Q: The target is the hydrogenase maturation nickel metallochaperone HypA from Actinomycetes.

Target sequence: MTEHHRTAHPAPHVDGNALAGPLAELFAFDVTDAVARCGSCGTADVVARAMVYRSAVGTVVRCPACDDVLATLVESDDRIWFSMRGMSAIEVRRR

Starting minibinder: SKKKMLKIFIKMLEELKEEIEYAKKKKKENPDEPDNEDARTVLKMLKADYEELEKMIKKLEAEL

A: Every structure and every change in binding here is a computed prediction, not a measurement.

Q: Suppose the binder takes the substitution E18K. What happens to binding?

A: Predicted binding stays about the same. The starting design, our baseline, has no reliable placement on the target, so there are no old contacts to compare. Lys18 reverses a charge on the binder's first helix but finds no lasting partner.

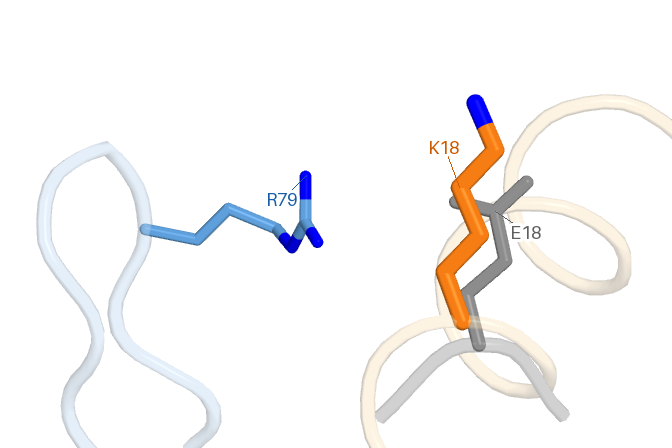
E18K is shown with target Arg79, with the old side chain in gray, the new one in orange and target residues in blue. These views use one predicted model apiece and draw its polar contacts as dashes; the text goes by what most predictions agree on, which may be fewer bonds.

Q: Does the A39Q candidate bind more tightly than the baseline?

A: No, predicted binding is essentially unchanged. Glutamine puts a longer, polar side chain on the second helix, but the binder still has no settled position.

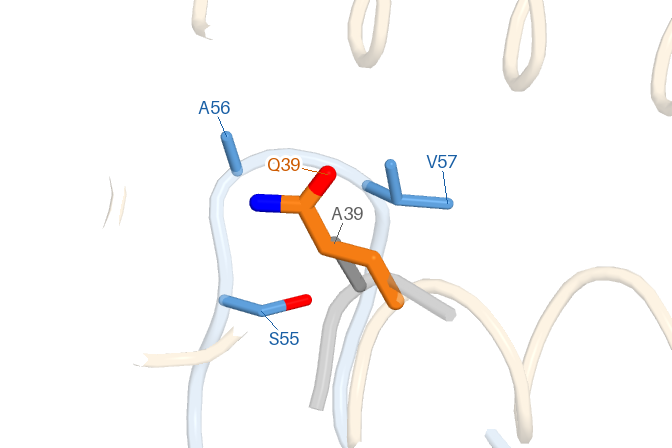
A39Q is shown with target Ser55, Ala56 and Val57.

Q: Would A23T/V42T/E52Y tighten or loosen the grip on the target?

A: Loosen it, by the prediction. Both helices gain a threonine, which generally suits helices poorly, and the second trades an acid for an aromatic ring. Without a trustworthy complex, the cause stays open.

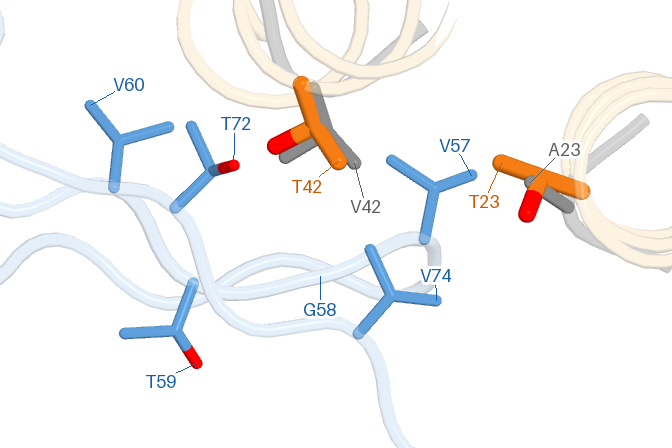
V42T and A23T are shown with target Val57, Gly58, Thr59, Val60, Thr72 and Val74.

Q: How would N30H/M45N change the interaction?

A: It likely wouldn't, as modelled. The binder's loop gains a histidine and its second helix swaps a hydrophobic side chain for a small amide, yet the docking remains uncertain.

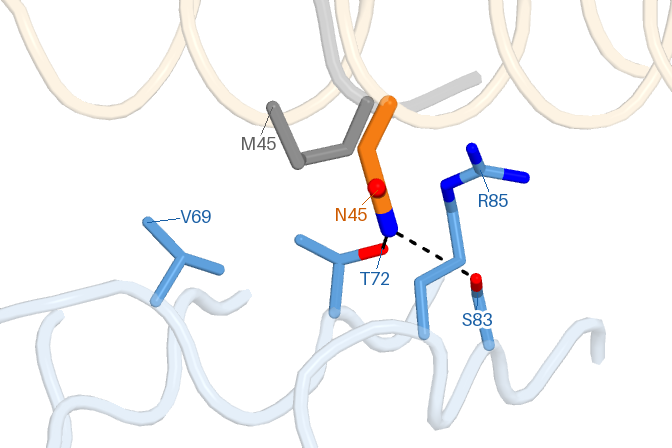
M45N is shown with target Val69, Thr72, Ser83 and Arg85.

Q: Does the A39L candidate retain less affinity than the baseline?

A: No, it is expected to retain about the same. Leucine offers more hydrophobic surface than alanine, but like glutamine it fails to settle the binder in place.

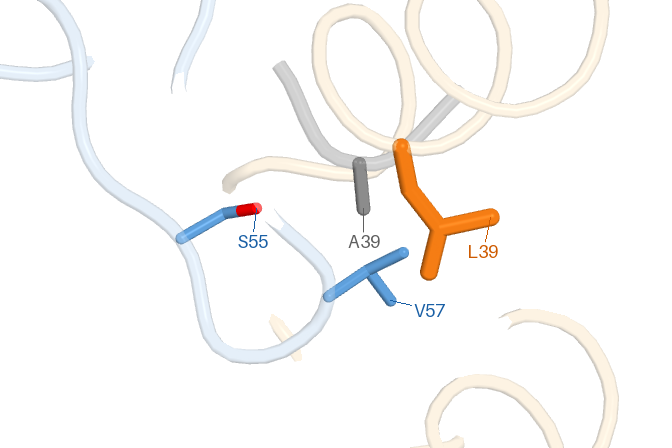
A39L is shown with target Ser55 and Val57.

Q: What happens to binding with K27R?

A: Computed binding stays put. The substitution preserves a positive charge on the first helix, and no convincing arrangement with the target emerges.

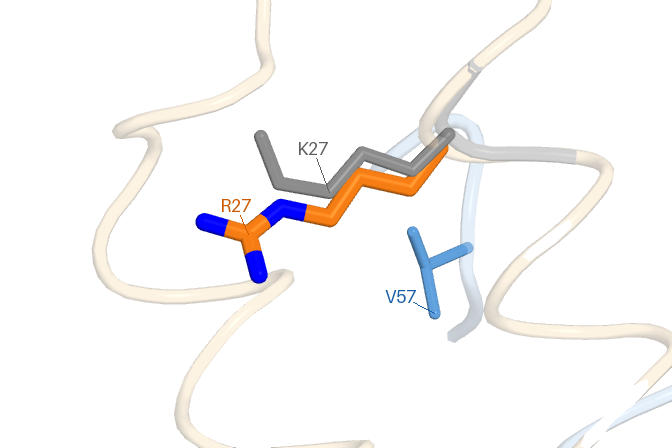
K27R is shown with target Val57.

Q: Is D49Y a tighter binder than the baseline?

A: No, predicted binding is weaker. A bulky ring replaces a short acid on the second helix. Neither version docks reliably, so contacts cannot explain the drop.

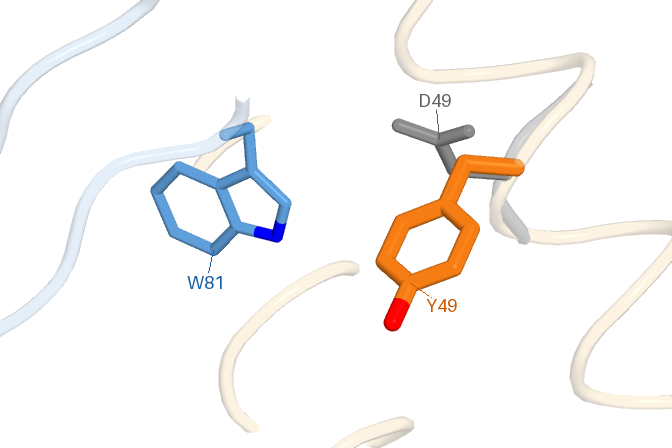
D49Y is shown with target Trp81, with the old binder laid onto the new pose.

Q: Would E19T/N30H/D38I tighten or loosen the grip?

A: Tighten it greatly, the prediction says, and this candidate becomes the baseline. The binder now has a defined position. Its Thr19 rests against target Val74 and Trp81, and its His30 meets target Ala56. Its Ile38 lies across target Tyr53, Arg54, Ser55 and Val60.

Replacing two acids with uncharged side chains plausibly lets the helices cover hydrophobic patches on the target's strands without burying charge. No single substitution can take the credit, though N30H brings no gain when paired with M45N.

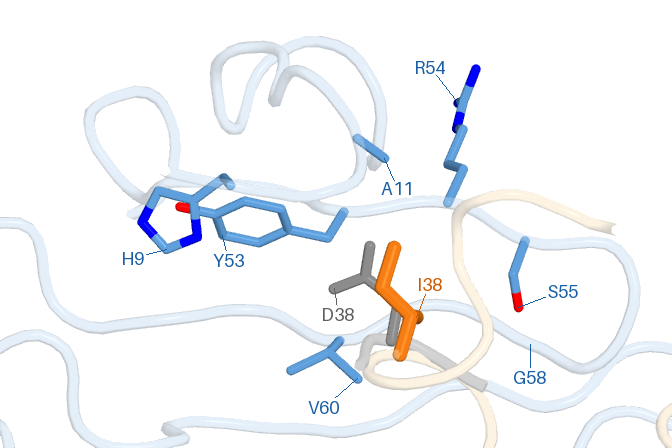
D38I is shown with target His9, Ala11, Tyr53, Arg54, Ser55, Gly58 and Val60.

Q: How would D35N change the interaction?

A: Predictions suggest it wouldn't, and the baseline stays. Acid or amide, this loop residue touches target Ser55, so its charge seems unimportant. Elsewhere, binder Glu15 gains a salt bridge to target Arg79, while binder Glu33 no longer rests against target Ala56.

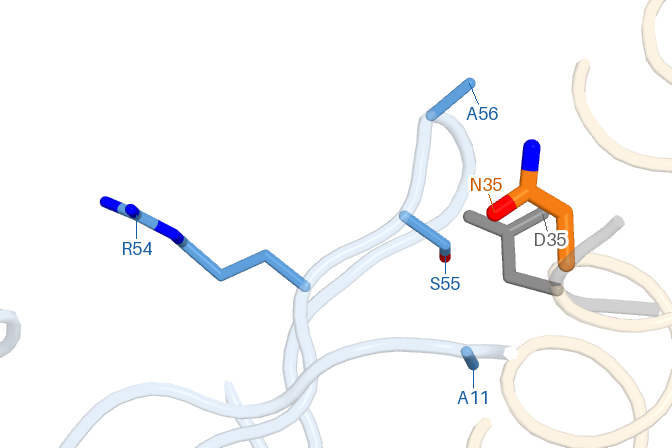
D35N is shown with target Ala11, Arg54, Ser55 and Ala56.

Q: Does L16E/E18Y/E33N retain less affinity than the baseline?

A: Yes, it is predicted to retain less. Binder Glu16 touches target Trp81 as leucine does, but Tyr18 merely leans on target Arg79, where Glu18 forms a salt bridge. In the binder's loop, Asn33 gives up Glu33's hold on target Ala56, including a backbone hydrogen bond.

Binder Asp49 also loses its hydrogen bond to Trp81. These polar losses may outweigh a new salt bridge from binder Glu15 to Arg79.

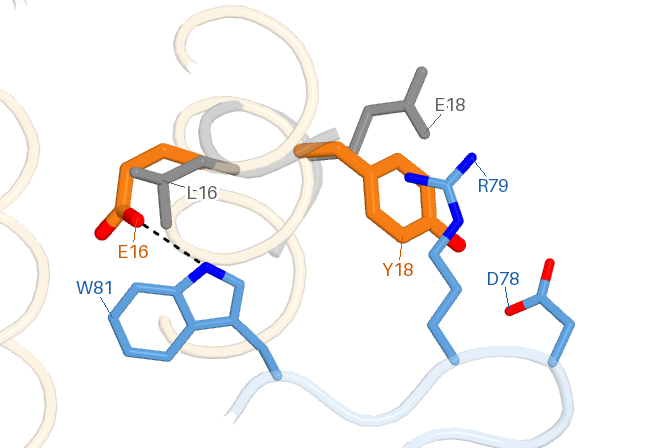
E18Y and L16E are shown with target Asp78, Arg79 and Trp81.

Q: Suppose L16N goes in. What happens to binding?

A: Predicted binding increases, and this becomes the baseline. Leucine and asparagine both sit against target Trp81 from the first helix, so the contacts don't explain the gain. They do suggest that this position needs no large hydrophobic side chain.

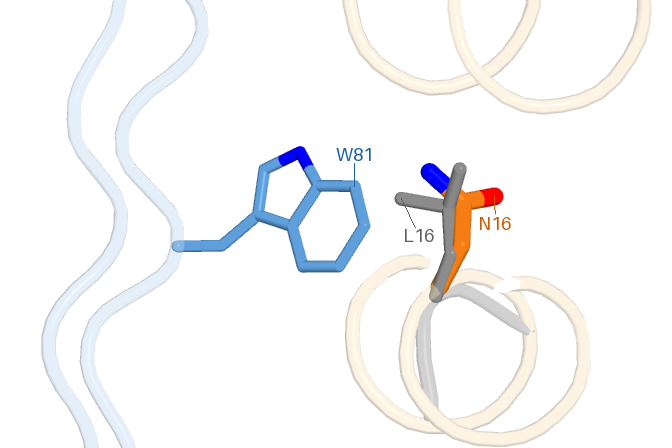
L16N is shown with target Trp81.

Q: Does E15Y/H30L bind more tightly than the baseline?

A: No, modelled binding is weaker. Binder Glu15 only grazes target Arg79 and Trp81, whereas Tyr15 lies against Arg79 but has no charge to pair with it. In the binder's loop, Leu30 meets target Val57 instead of Ala56, and Pro34 reaches target Pro10. Binder Glu33 loses its hydrogen bond to the Ala56 backbone, so a shifted loop may be the cost.

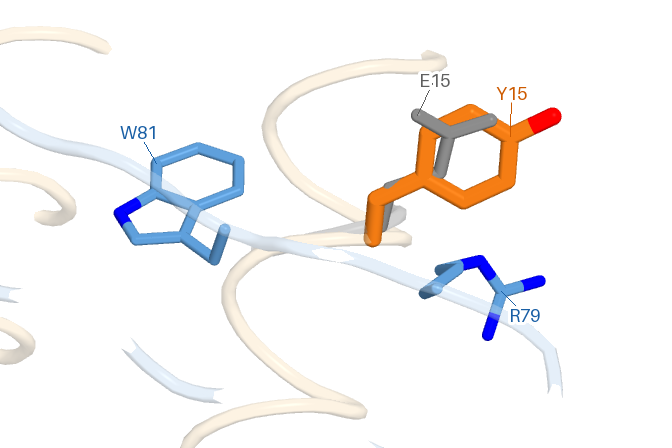
E15Y is shown with target Arg79 and Trp81.

Q: Would E33A/A48D/D49E tighten or loosen the grip?

A: It is expected to loosen it. Binder Ala33 cannot make Glu33's backbone hydrogen bond and loses touch with target Ser55 and Ala56. On the second helix, Asp48 only brushes target Arg85, which Ala48 sits against.

The longer Glu49 keeps Asp49's hydrogen bonds to target Trp81 and Ser83 but loses the salt bridge to Arg85. Binder Met45 gains contact with Ser83, apparently too little to compensate. Adding acid near an arginine evidently does not guarantee a pairing.

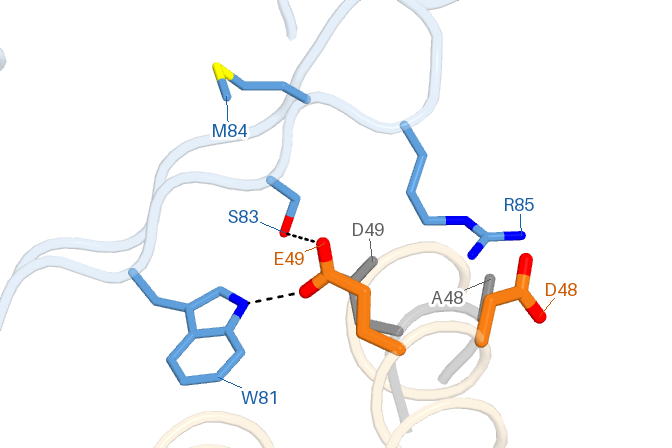
D49E and A48D are shown with target Trp81, Ser83, Met84 and Arg85.

Q: How would I38T/A39G/A48K change the interaction?

A: The prediction shows little change, so the baseline stays. Binder Thr38, branched like isoleucine, keeps target Tyr53 and Ser55 and also reaches Arg54 and Val60. Gly39 and Lys48 only skim target Val57 and Arg85 respectively, where the alanines make fuller contact.

Binder Glu37 gains a hydrogen bond to target His9, while binder Lys26 leaves Val57. Gains and losses may cancel.

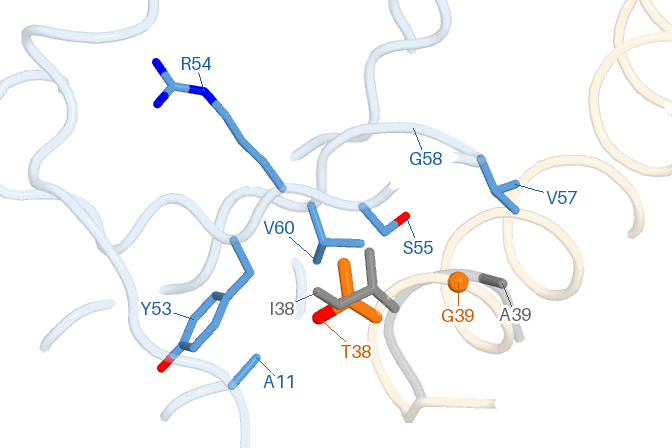
I38T and A39G are shown with target Ala11, Tyr53, Arg54, Ser55, Val57, Gly58 and Val60.

Q: Does A39V/L46W retain less affinity than the baseline?

A: Yes, far less, as computed. Binder Val39 keeps alanine's contact with target Val57. Where Leu46 rests on target Trp81, Trp46 spreads over Trp81, Phe82 and Ser83 and hydrogen bonds to Thr72.

Binder Thr19 and Tyr22 form new interactions with Trp81, but Asn16 and the Asp49 hydrogen bond let go of it, and binder Val42 leaves Val57. The large ring may be forcing the helices out of position, though it is not tested alone.

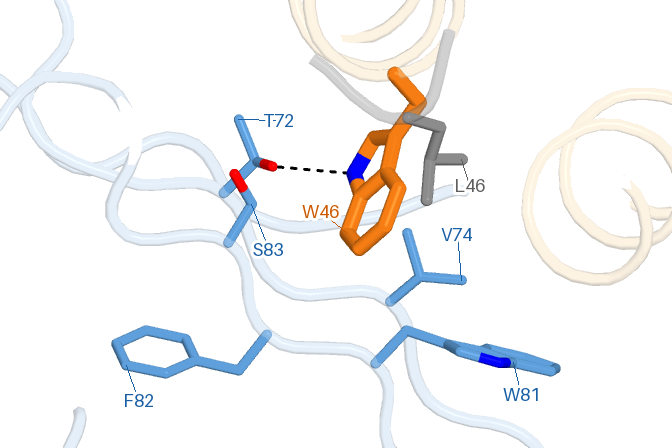
L46W is shown with target Thr72, Val74, Trp81, Phe82 and Ser83.

Q: What happens to binding with E15D/A39Q?

A: Predicted binding increases, making this the baseline. Binder Asp15 sits against target Arg79 and forms a salt bridge, where Glu15 makes only glancing contact. Binder Gln39 touches target Val57, as alanine does.

The salt bridge is a plausible contributor, but the two substitutions are not separated here. A39Q alone is neutral in the starting design, which has no defined interface.

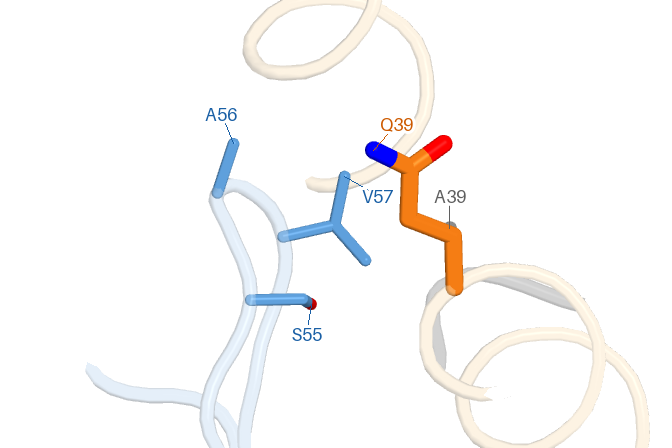
A39Q is shown with target Ser55, Ala56 and Val57.

Q: Does E33D/Q39R bind more tightly than the baseline?

A: No, predicted binding is much weaker. Binder Asp33 keeps the hydrogen bond to the target's Ala56 backbone, but the shorter side chain no longer lies along Ser55 and Ala56. Binder Arg39 still touches target Val57, now placing a positive charge beside a hydrophobic residue. Either could hurt, and the contacts alone hardly account for so large a drop.

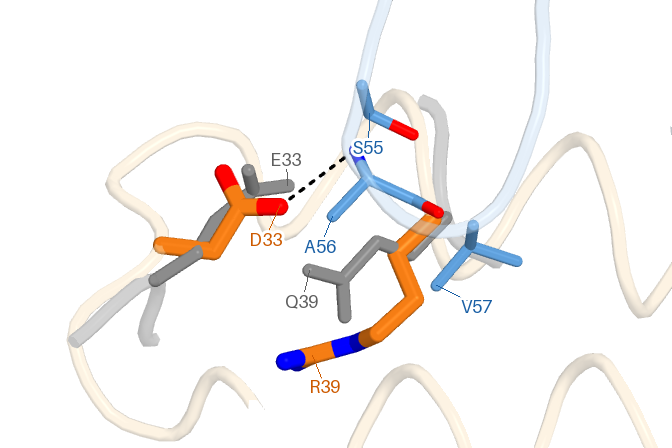
E33D and Q39R are shown with target Ser55, Ala56 and Val57.

Q: Which design comes out best overall?

A: The one carrying E15D/L16N/E19T/N30H/D38I/A39Q. It is predicted to bind far better than the start, with a confidently modelled interface.

Final sequence: SKKKMLKIFIKMLEDNKETIEYAKKKKKEHPDEPDNEIQRTVLKMLKADYEELEKMIKKLEAEL

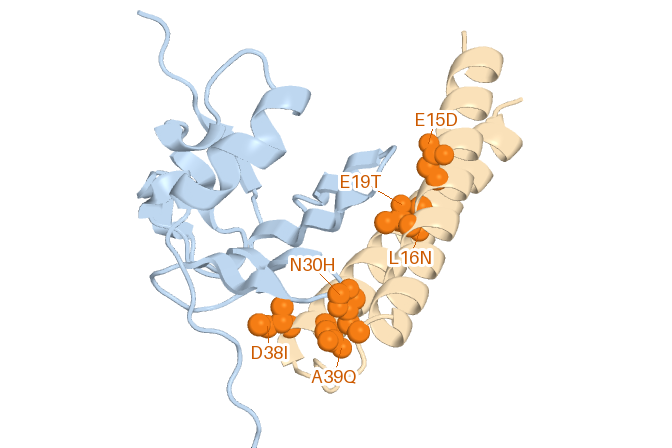
The whole final complex is shown with the target in pale blue, the binder in pale orange and side chains that differ from the start as orange spheres.

Q: What does this target want from a binder?

A: The predictions favor two helices covering its strands with uncharged side chains. Binder Asn16, Thr19, Leu46 and Leu53 surround target Trp81. Binder Tyr22 joins Thr19 and Leu46 on target Val74 and hydrogen bonds to the Glu75 backbone.

Further along, a branched residue at binder position 38, isoleucine or perhaps threonine, covers target Tyr53, Ser55 and Val60. Binder Thr41 also meets Val60, and Met45 meets target Val69 and Thr72. Binder Lys26, Gln39 and Val42 gather around target Val57.

Well-placed acids are favored too. Binder Asp15 and Glu18 pair with target Arg79, Glu37 with target Arg62, and Asp49 with target Arg85, while also hydrogen bonding to Trp81 and Ser83. In the binder's loop, His30 and Glu33 hold target Ala56, and every candidate replacing Glu33 fares worse.

The predictions argue against keeping acids at both binder positions 19 and 38, and against tyrosine at 15, 18 or 49, tryptophan at 46 and arginine at 39. Most of these warnings come from combined substitutions, so each is tentative.